The target is a VapC family toxin from a type II toxin-antitoxin system of a Nitrospirota bacterium. The site addressed here is largely helical and mixes hydrophobic side chains with basic and polar ones.

The target has this sequence: MNVKKKILLDSYAILAFLNKEKKYQIVLNLLKEARLGKRLLIMNQINAGEVYYHVKKRNLTENFDKFWKTFLMLPIEFICNDFELVIEAAKLKSIHSISFADCFAAATAIKENVSIVTGDPDFKKLKKKVSVEWLGY

The starting binder is a nanobody (VHH) of 118 residues: QVKLEESGGGLVQAGGSLRLSCAASGSISDLFAIGWFRQAPGKEREFVADIFIAADFTYYADSVKGRFTIYRDNYKNTVYLQMNSLKPEDTAVYYCNAIDRATFEQYWGQGTQVTVSS

Here is the predicted structure of the unmutated complex.
Amino acid sequence: MNVKKKILLDSYAILAFLNKEKKYQIVLNLLKEARLGKRLLIMNQINAGEVYYHVKKRNLTENFDKFWKTFLMLPIEFICNDFELVIEAAKLKSIHSISFADCFAAATAIKENVSIVTGDPDFKKLKKKVSVEWLGY
Amino acid sequence: QVKLEESGGGLVQAGGSLRLSCAASGSISDLFAIGWFRQAPGKEREFVADIFIAADFTYYADSVKGRFTIYRDNYKNTVYLQMNSLKPEDTAVYYCNAIDRATFEQYWGQGTQVTVSS
Repeated sequence: MNVKKKILLDSYAILAFLNKEKKYQIVLNLLKEARLGKRLLIMNQINAGEVYYHVKKRNLTENFDKFWKTFLMLPIEFICNDFELVIEAAKLKSIHSISFADCFAAATAIKENVSIVTGDPDFKKLKKKVSVEWLGY
Repeated sequence: QVKLEESGGGLVQAGGSLRLSCAASGSISDLFAIGWFRQAPGKEREFVADIFIAADFTYYADSVKGRFTIYRDNYKNTVYLQMNSLKPEDTAVYYCNAIDRATFEQYWGQGTQVTVSS
């Protein structure tokens, strides 16, 4: 039986890969494993929205529509947010000093019982609630 | 499996120009991205420029924006890096790099030396 290891990417991980930032090859290897059918990559739709506005707001590309097409070609399943998931994210926000968007990533990872790949140090505050695979170390 | 062959490196005075070429053994339309990295002596390899093939857009490191231009010639199956206003800090071995669209395998050329004298 082929058991695929599922893992969650946040906006930090995607931006690091697209920008070829330090440790981008960790994300590249995950994308390779996903194409080979060895891994399932997921991302909360809120965090996909973060990629959208961070790139557009910073004018990081000459043609945003072409950038967005590149992002959508990645082998990632985007997780929608029902009301139950929104409330789980809100519970995390009520306890932790982190962004609401990060709370959606964390709530999704808890629900799916998976690790988060990120280099965002704010996830250290969630160390006991979610497993993190760090890009920065 | 894609083979990459760089050419066009050499010695140039500061303020001068060079054009690097990267010829791919397979069709570049089968790639996710193709571009350039560089490595100066004693430094880590750093990103220079990419073309994301299917989306047909380019991306540059901040240190080269406005001076370097990456482009492709579909007829020749080749990617070029036009380097203008060269500075001594651009001195490095320049490597062509490609990522396969279907597998995300990464391929590297052997590199071409660029030396910018002051």

Residues are numbered sequentially along each chain, not by an antibody scheme. All structures and outcomes are computed, and none has been confirmed by experiment. Each variant is built on and compared with the best design so far, called the parent.

The first variant has proline in place of Ala55 and tryptophan in place of Tyr59, CDR2 residues that touch target Lys66 and Asn19 respectively. It shows greatly reduced predicted binding. No reliable complex emerges. Proline may distort the loop or tryptophan may crowd its neighbours, but the two effects cannot be separated.

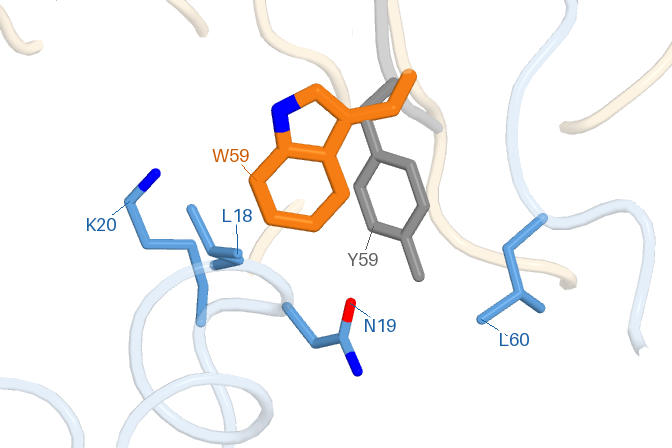
Tryptophan (orange) in place of Tyr59 (gray), overlaid on the parent's pose beside target Leu18, Asn19, Lys20 and Leu60 (blue). These views use one predicted model apiece and draw its polar contacts as dashes; the discussion ignores those that don't recur across predictions.

In CDR3, leucine in place of Phe104 removes a ring lying against target Leu28, Leu31, Lys32, Arg35, Leu74 and Pro75. The model indicates that this severely weakens the interface. The binder can no longer be placed with confidence, suggesting that hydrophobicity without the ring's size and shape is insufficient here.

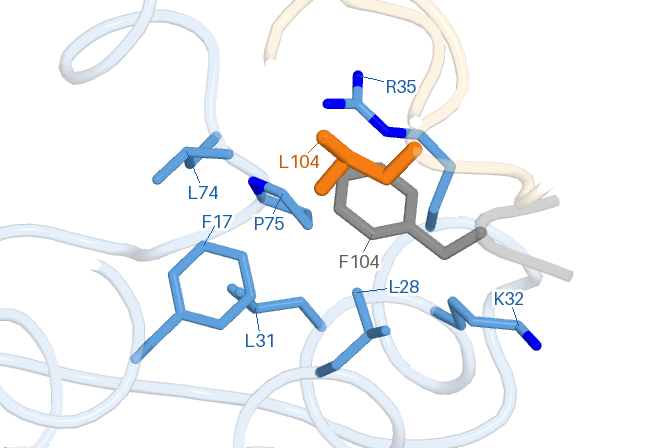
Leucine in place of Phe104, with target Phe17, Leu28, Leu31, Lys32, Arg35, Leu74 and Pro75.

Glutamine in place of Phe57 alters a CDR2 residue resting on target Phe67. Modelled with the target, the variant seems a far weaker binder. Its position is uncertain, plausibly because a polar amide cannot reproduce the packing between two aromatic rings.

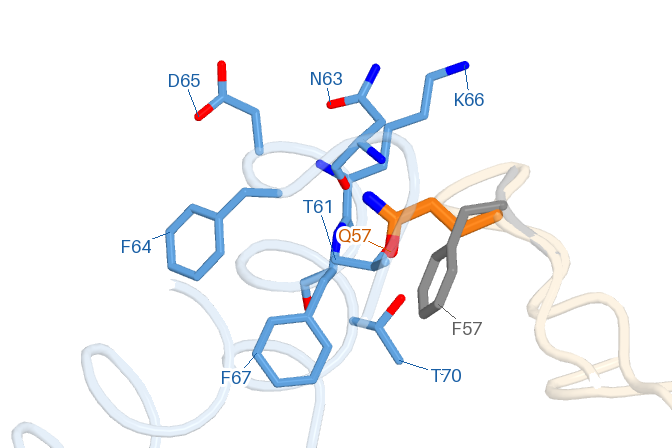
Glutamine in place of Phe57, overlaid on the parent's pose near target Asn63, Phe64 and Phe67.

Another CDR2 variant has aspartate in place of Ala54, which lacks a stable target contact, and glutamate in place of Ala55, which touches target Lys66. Predicted recognition is much poorer than in the parent. There is no dependable structure to explain why, but a nearby lysine evidently does not guarantee that a pair of acids will help.

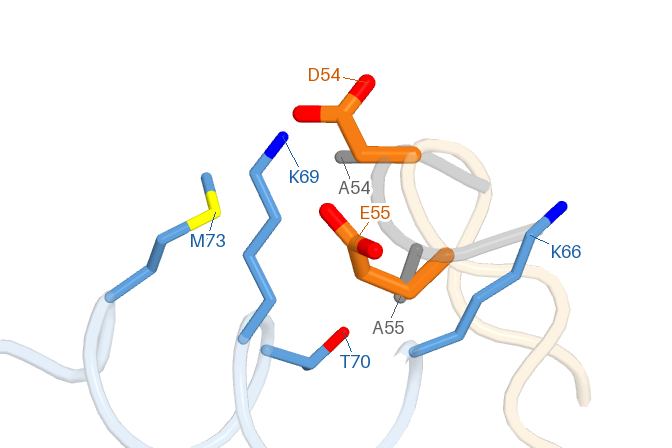
Aspartate in place of Ala54 and glutamate in place of Ala55, with target Lys66, Lys69, Thr70 and Met73.

Serine in place of Ala55, again beside target Lys66, is paired with leucine in place of Arg101, a CDR3 residue that grazes target Arg35. This variant is predicted to bind more tightly and becomes the parent. Ser55 still touches Lys66 and Leu101 only brushes Arg35, so the contacts do not explain the gain. Removing a positive charge near the target's arginine may help, although neither substitution can be credited alone.

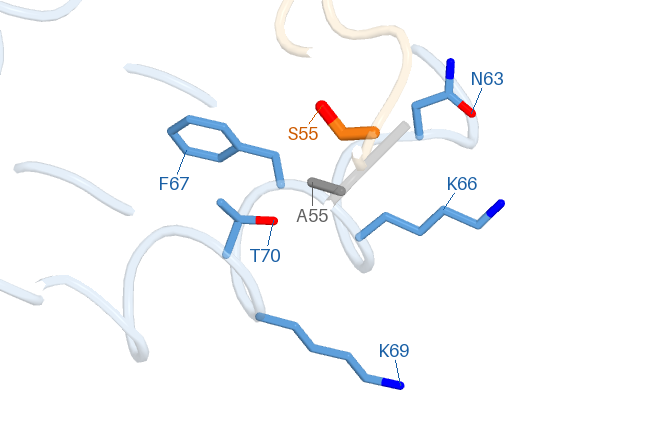
Serine in place of Ala55, with target Asn63, Lys66, Phe67, Lys69 and Thr70.

Leucine in place of Phe104 recurs in this new background, where the ring has the same partners as before. The computed verdict is sharply reduced binding. Leu104 reaches target Leu31, Lys32 and Pro75 but loses Leu28, Arg35 and Leu74. It probably underfills the pocket, and a new contact between binder Phe52 and target Phe67 does not compensate.

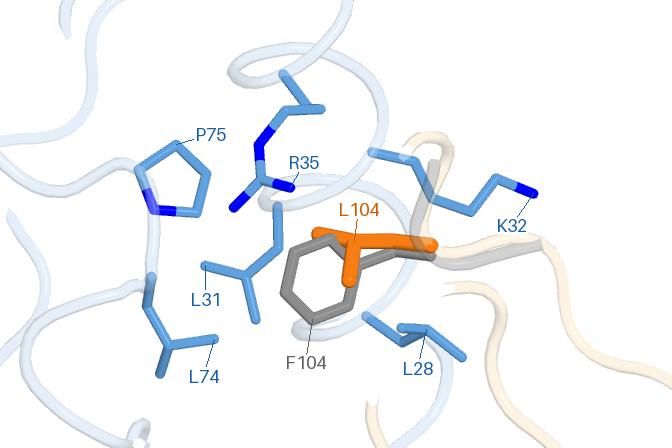
Leucine in place of Phe104, with target Leu28, Leu31, Lys32, Arg35, Leu74 and Pro75.

The next variant has isoleucine in place of Phe32, a CDR1 residue against target Phe17, Thr70 and Leu74, and tyrosine in place of Phe57, against target Phe67. It shows much lower predicted binding. No trustworthy arrangement is found. The cause could be the lost CDR1 ring, a hydroxyl forced into nonpolar surroundings, or both.

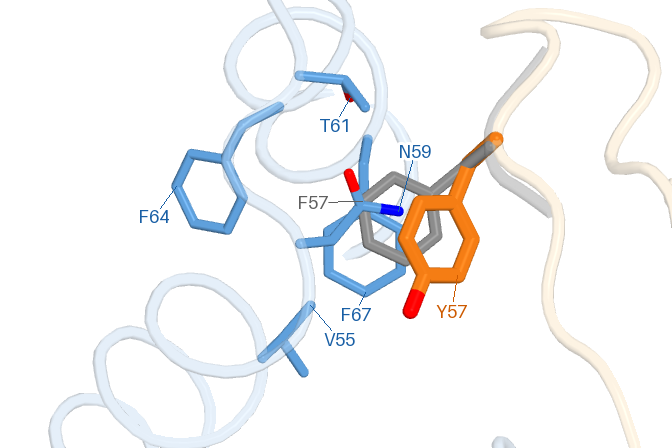
Tyrosine in place of Phe57, overlaid on the parent's pose near target Val55, Asn59, Thr61, Phe64 and Phe67.

Phenylalanine in place of Ile99 enlarges a CDR3 side chain that meets target Phe17 and Leu28. According to the model, this greatly weakens the interface. The binding geometry becomes uncertain, perhaps because a rigid ring cannot fit a space that suits a compact, branched residue.

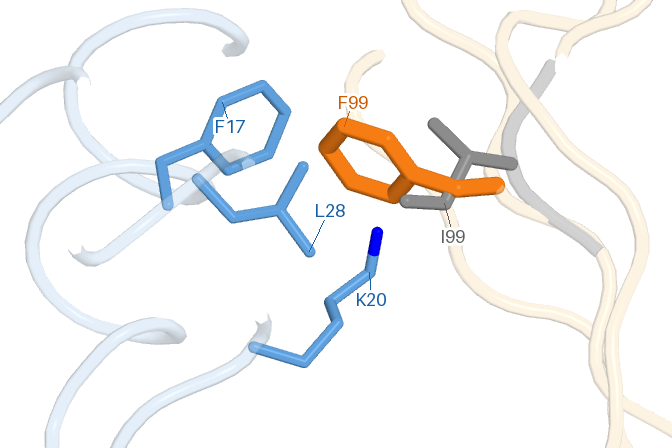
Phenylalanine in place of Ile99, overlaid on the parent's pose near target Phe17, Lys20 and Leu28.

Further along CDR3, glutamate in place of Gln106 changes a residue that hydrogen-bonds to target Tyr24 and leans on Leu28. In the modelled complex the variant seems a stronger binder, and it is carried forward. Glu106 keeps both interactions, packs against Tyr24 and adds a hydrogen bond to target Gln25, while binder Glu105 loses its packing against target Lys32. The carboxylate probably offers stronger hydrogen-bond acceptors in nearly the same shape.

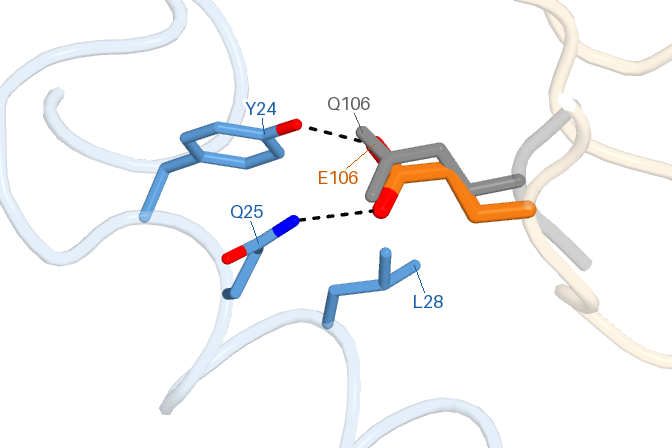
Glutamate in place of Gln106, with target Tyr24, Gln25 and Leu28.

Proline in place of Glu106, the residue engaging target Tyr24, Gln25 and Leu28, is then combined with tyrosine in place of Leu101, whose backbone now hydrogen-bonds to target Arg35. Computed recognition is far poorer than in the parent. The complex is not reliably defined. Proline cannot make glutamate's side-chain hydrogen bonds and may bend the loop, though the bulky tyrosine could also contribute.

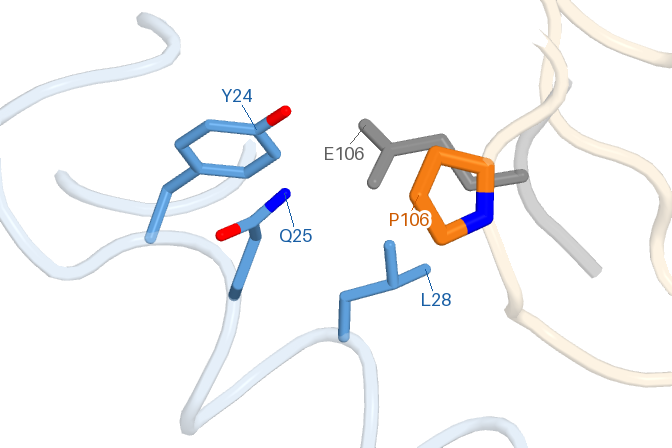
Proline in place of Glu106, overlaid on the parent's pose near target Tyr24, Gln25 and Leu28.

Glycine in place of Ala54 removes a CDR2 methyl group that, in this parent, touches target Met73. Predicted binding is about the same, so the parent is retained. Gly54 only skims target Lys66. Binder Phe52 and Ser55 gain contact with target Phe67, and binder Phe57 with target Val55, while binder Phe32 leaves target Phe17, Thr70 and Leu74. Gains in CDR2 may offset losses in CDR1.

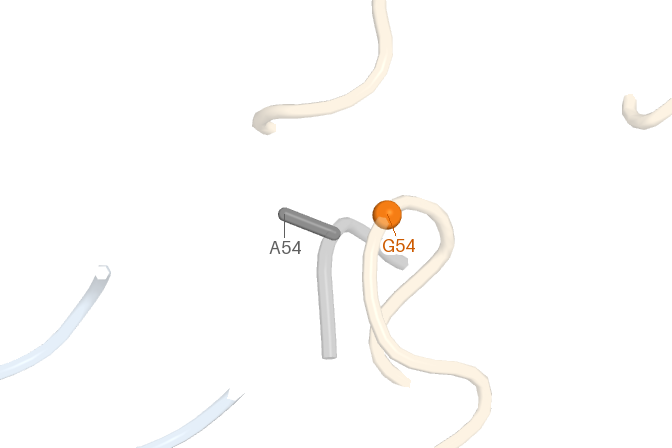
Glycine in place of Ala54, with the parent overlaid on the variant's pose and no target residue near enough to draw.

In CDR1, threonine in place of Ala33 enlarges a residue that scarcely reaches target Lys20. The model's verdict is improved binding, and the substitution is kept. Thr33 hydrogen-bonds to Lys20. Binder Phe32 gains contact with target Leu18 and binder Phe52 shifts from target Thr70 to Phe67. Binder Ser55 trades a hydrogen bond to the backbone of target Lys66 for one from its own backbone to Asn63, and binder Ala54 leaves target Met73. Both the new hydroxyl and this repacking may contribute.

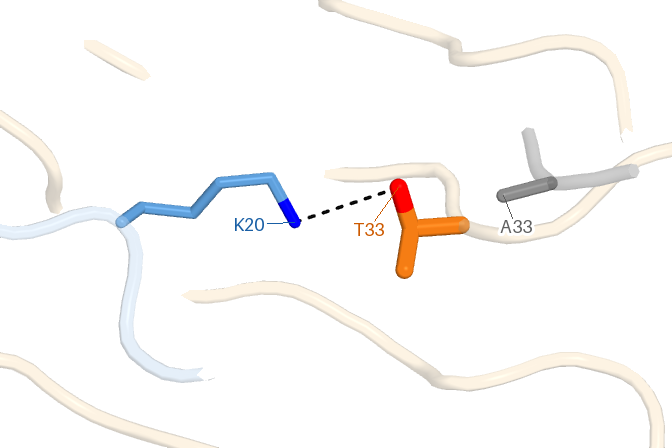
Threonine in place of Ala33, with target Lys20.

In CDR2, glutamate in place of Asp50, which forms a salt bridge with target Lys20, accompanies leucine in place of Phe52, which touches target Leu18 and Phe67. The variant shows essentially unchanged predicted binding and is not adopted. Glu50 preserves the bridge, and Leu52 retains only Phe67. Binder Thr33 loses its hydrogen bond to Lys20, while binder Ile99 gains contact with target Phe17. The threonine's bond thus appears dispensable here, perhaps because other contacts adjust.

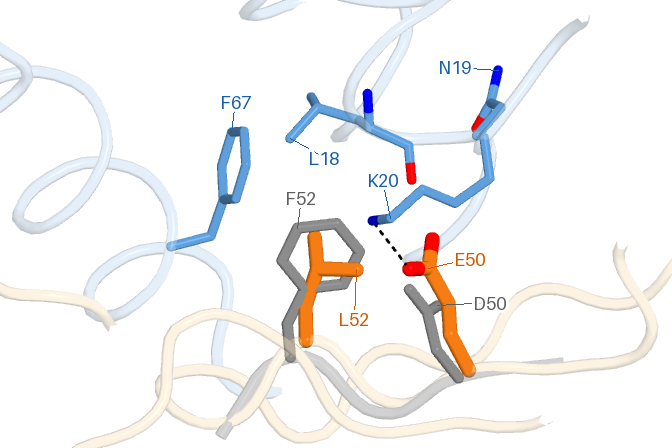
Glutamate in place of Asp50 and leucine in place of Phe52, with target Leu18, Asn19, Lys20 and Phe67.

Lysine in place of Phe57, now surrounded by target Val55, Asn59, Asn63, Phe64 and Phe67, comes with leucine in place of Ile99, beside target Leu28. The model reports a much weaker interface. It finds no convincing placement for the binder. A charge in the ring's largely nonpolar site is a likely cause, consistent with the earlier glutamine result, but the leucine's effect is not isolated.

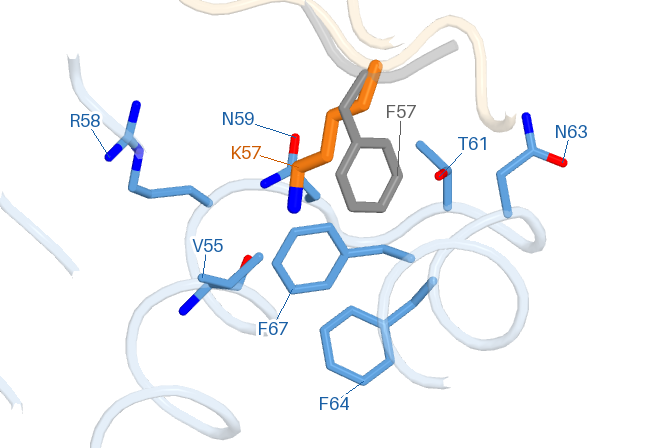
Lysine in place of Phe57, overlaid on the parent's pose near target Val55, Arg58, Asn59, Phe64 and Phe67.

Asparagine in place of Thr33, the hydrogen-bond partner of target Lys20, is paired with alanine in place of Ser55, which contacts target Asn63, Lys66 and Phe67. As modelled, the variant seems a weaker binder and is set aside. Asn33 hardly reaches Lys20, and Ala55 keeps Lys66 and Phe67 but loses the backbone bond to Asn63. Binder Phe32, Ala102 and Phe104 lose contacts with target Leu18, Arg35 and Phe17 respectively. Together these losses apparently outweigh new polar links from binder Asp56, Tyr59 and Asp62 to target Asn63, Asn19 and Arg58.

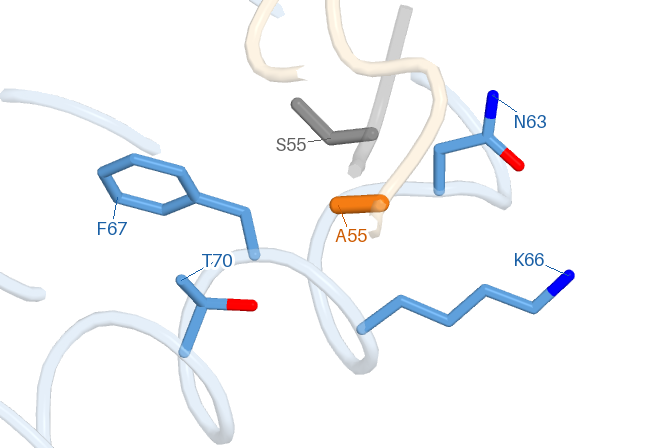
Alanine in place of Ser55, with target Asn63, Lys66, Phe67 and Thr70.

The best design has threonine in place of Ala33, serine in place of Ala55, leucine in place of Arg101 and glutamate in place of Gln106. It is predicted to bind far better than the starting nanobody, with a confidently modelled interface.

Its sequence is: QVKLEESGGGLVQAGGSLRLSCAASGSISDLFTIGWFRQAPGKEREFVADIFIASDFTYYADSVKGRFTIYRDNYKNTVYLQMNSLKPEDTAVYYCNAIDLATFEEYWGQGTQVTVSS

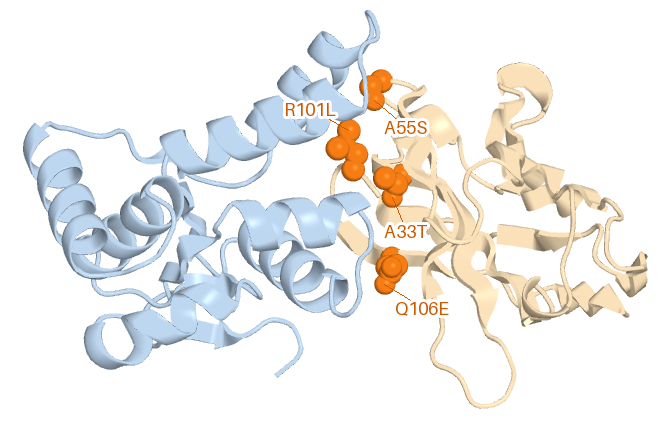
The final complex, with the target pale blue, the binder pale orange and the substituted side chains as orange spheres.

Against this target, the predictions favour phenylalanine at binder positions 104 and 57, the first filling the pocket around target Leu28, Leu31 and Leu74, the second lying against target Val55, Phe64 and Phe67. Binder Phe32 and Ile99 supply further hydrophobic packing. Target Lys20, flanked by the binder's framework residues Phe37 and Phe47, is well served by an acid at binder position 50 and threonine at 33, while glutamate at 106 suits target Tyr24 and Gln25. In the binder, serine at 55 and leucine at 101 are favoured as a pair, and glycine at 54, or glutamate at 50 with leucine at 52, is tolerated. The predictions argue against shrinking position 104 to leucine, making 57 polar or putting a ring at 99. They also caution against proline at 55 or 106 and acids at 54 and 55, although that evidence comes only from paired substitutions.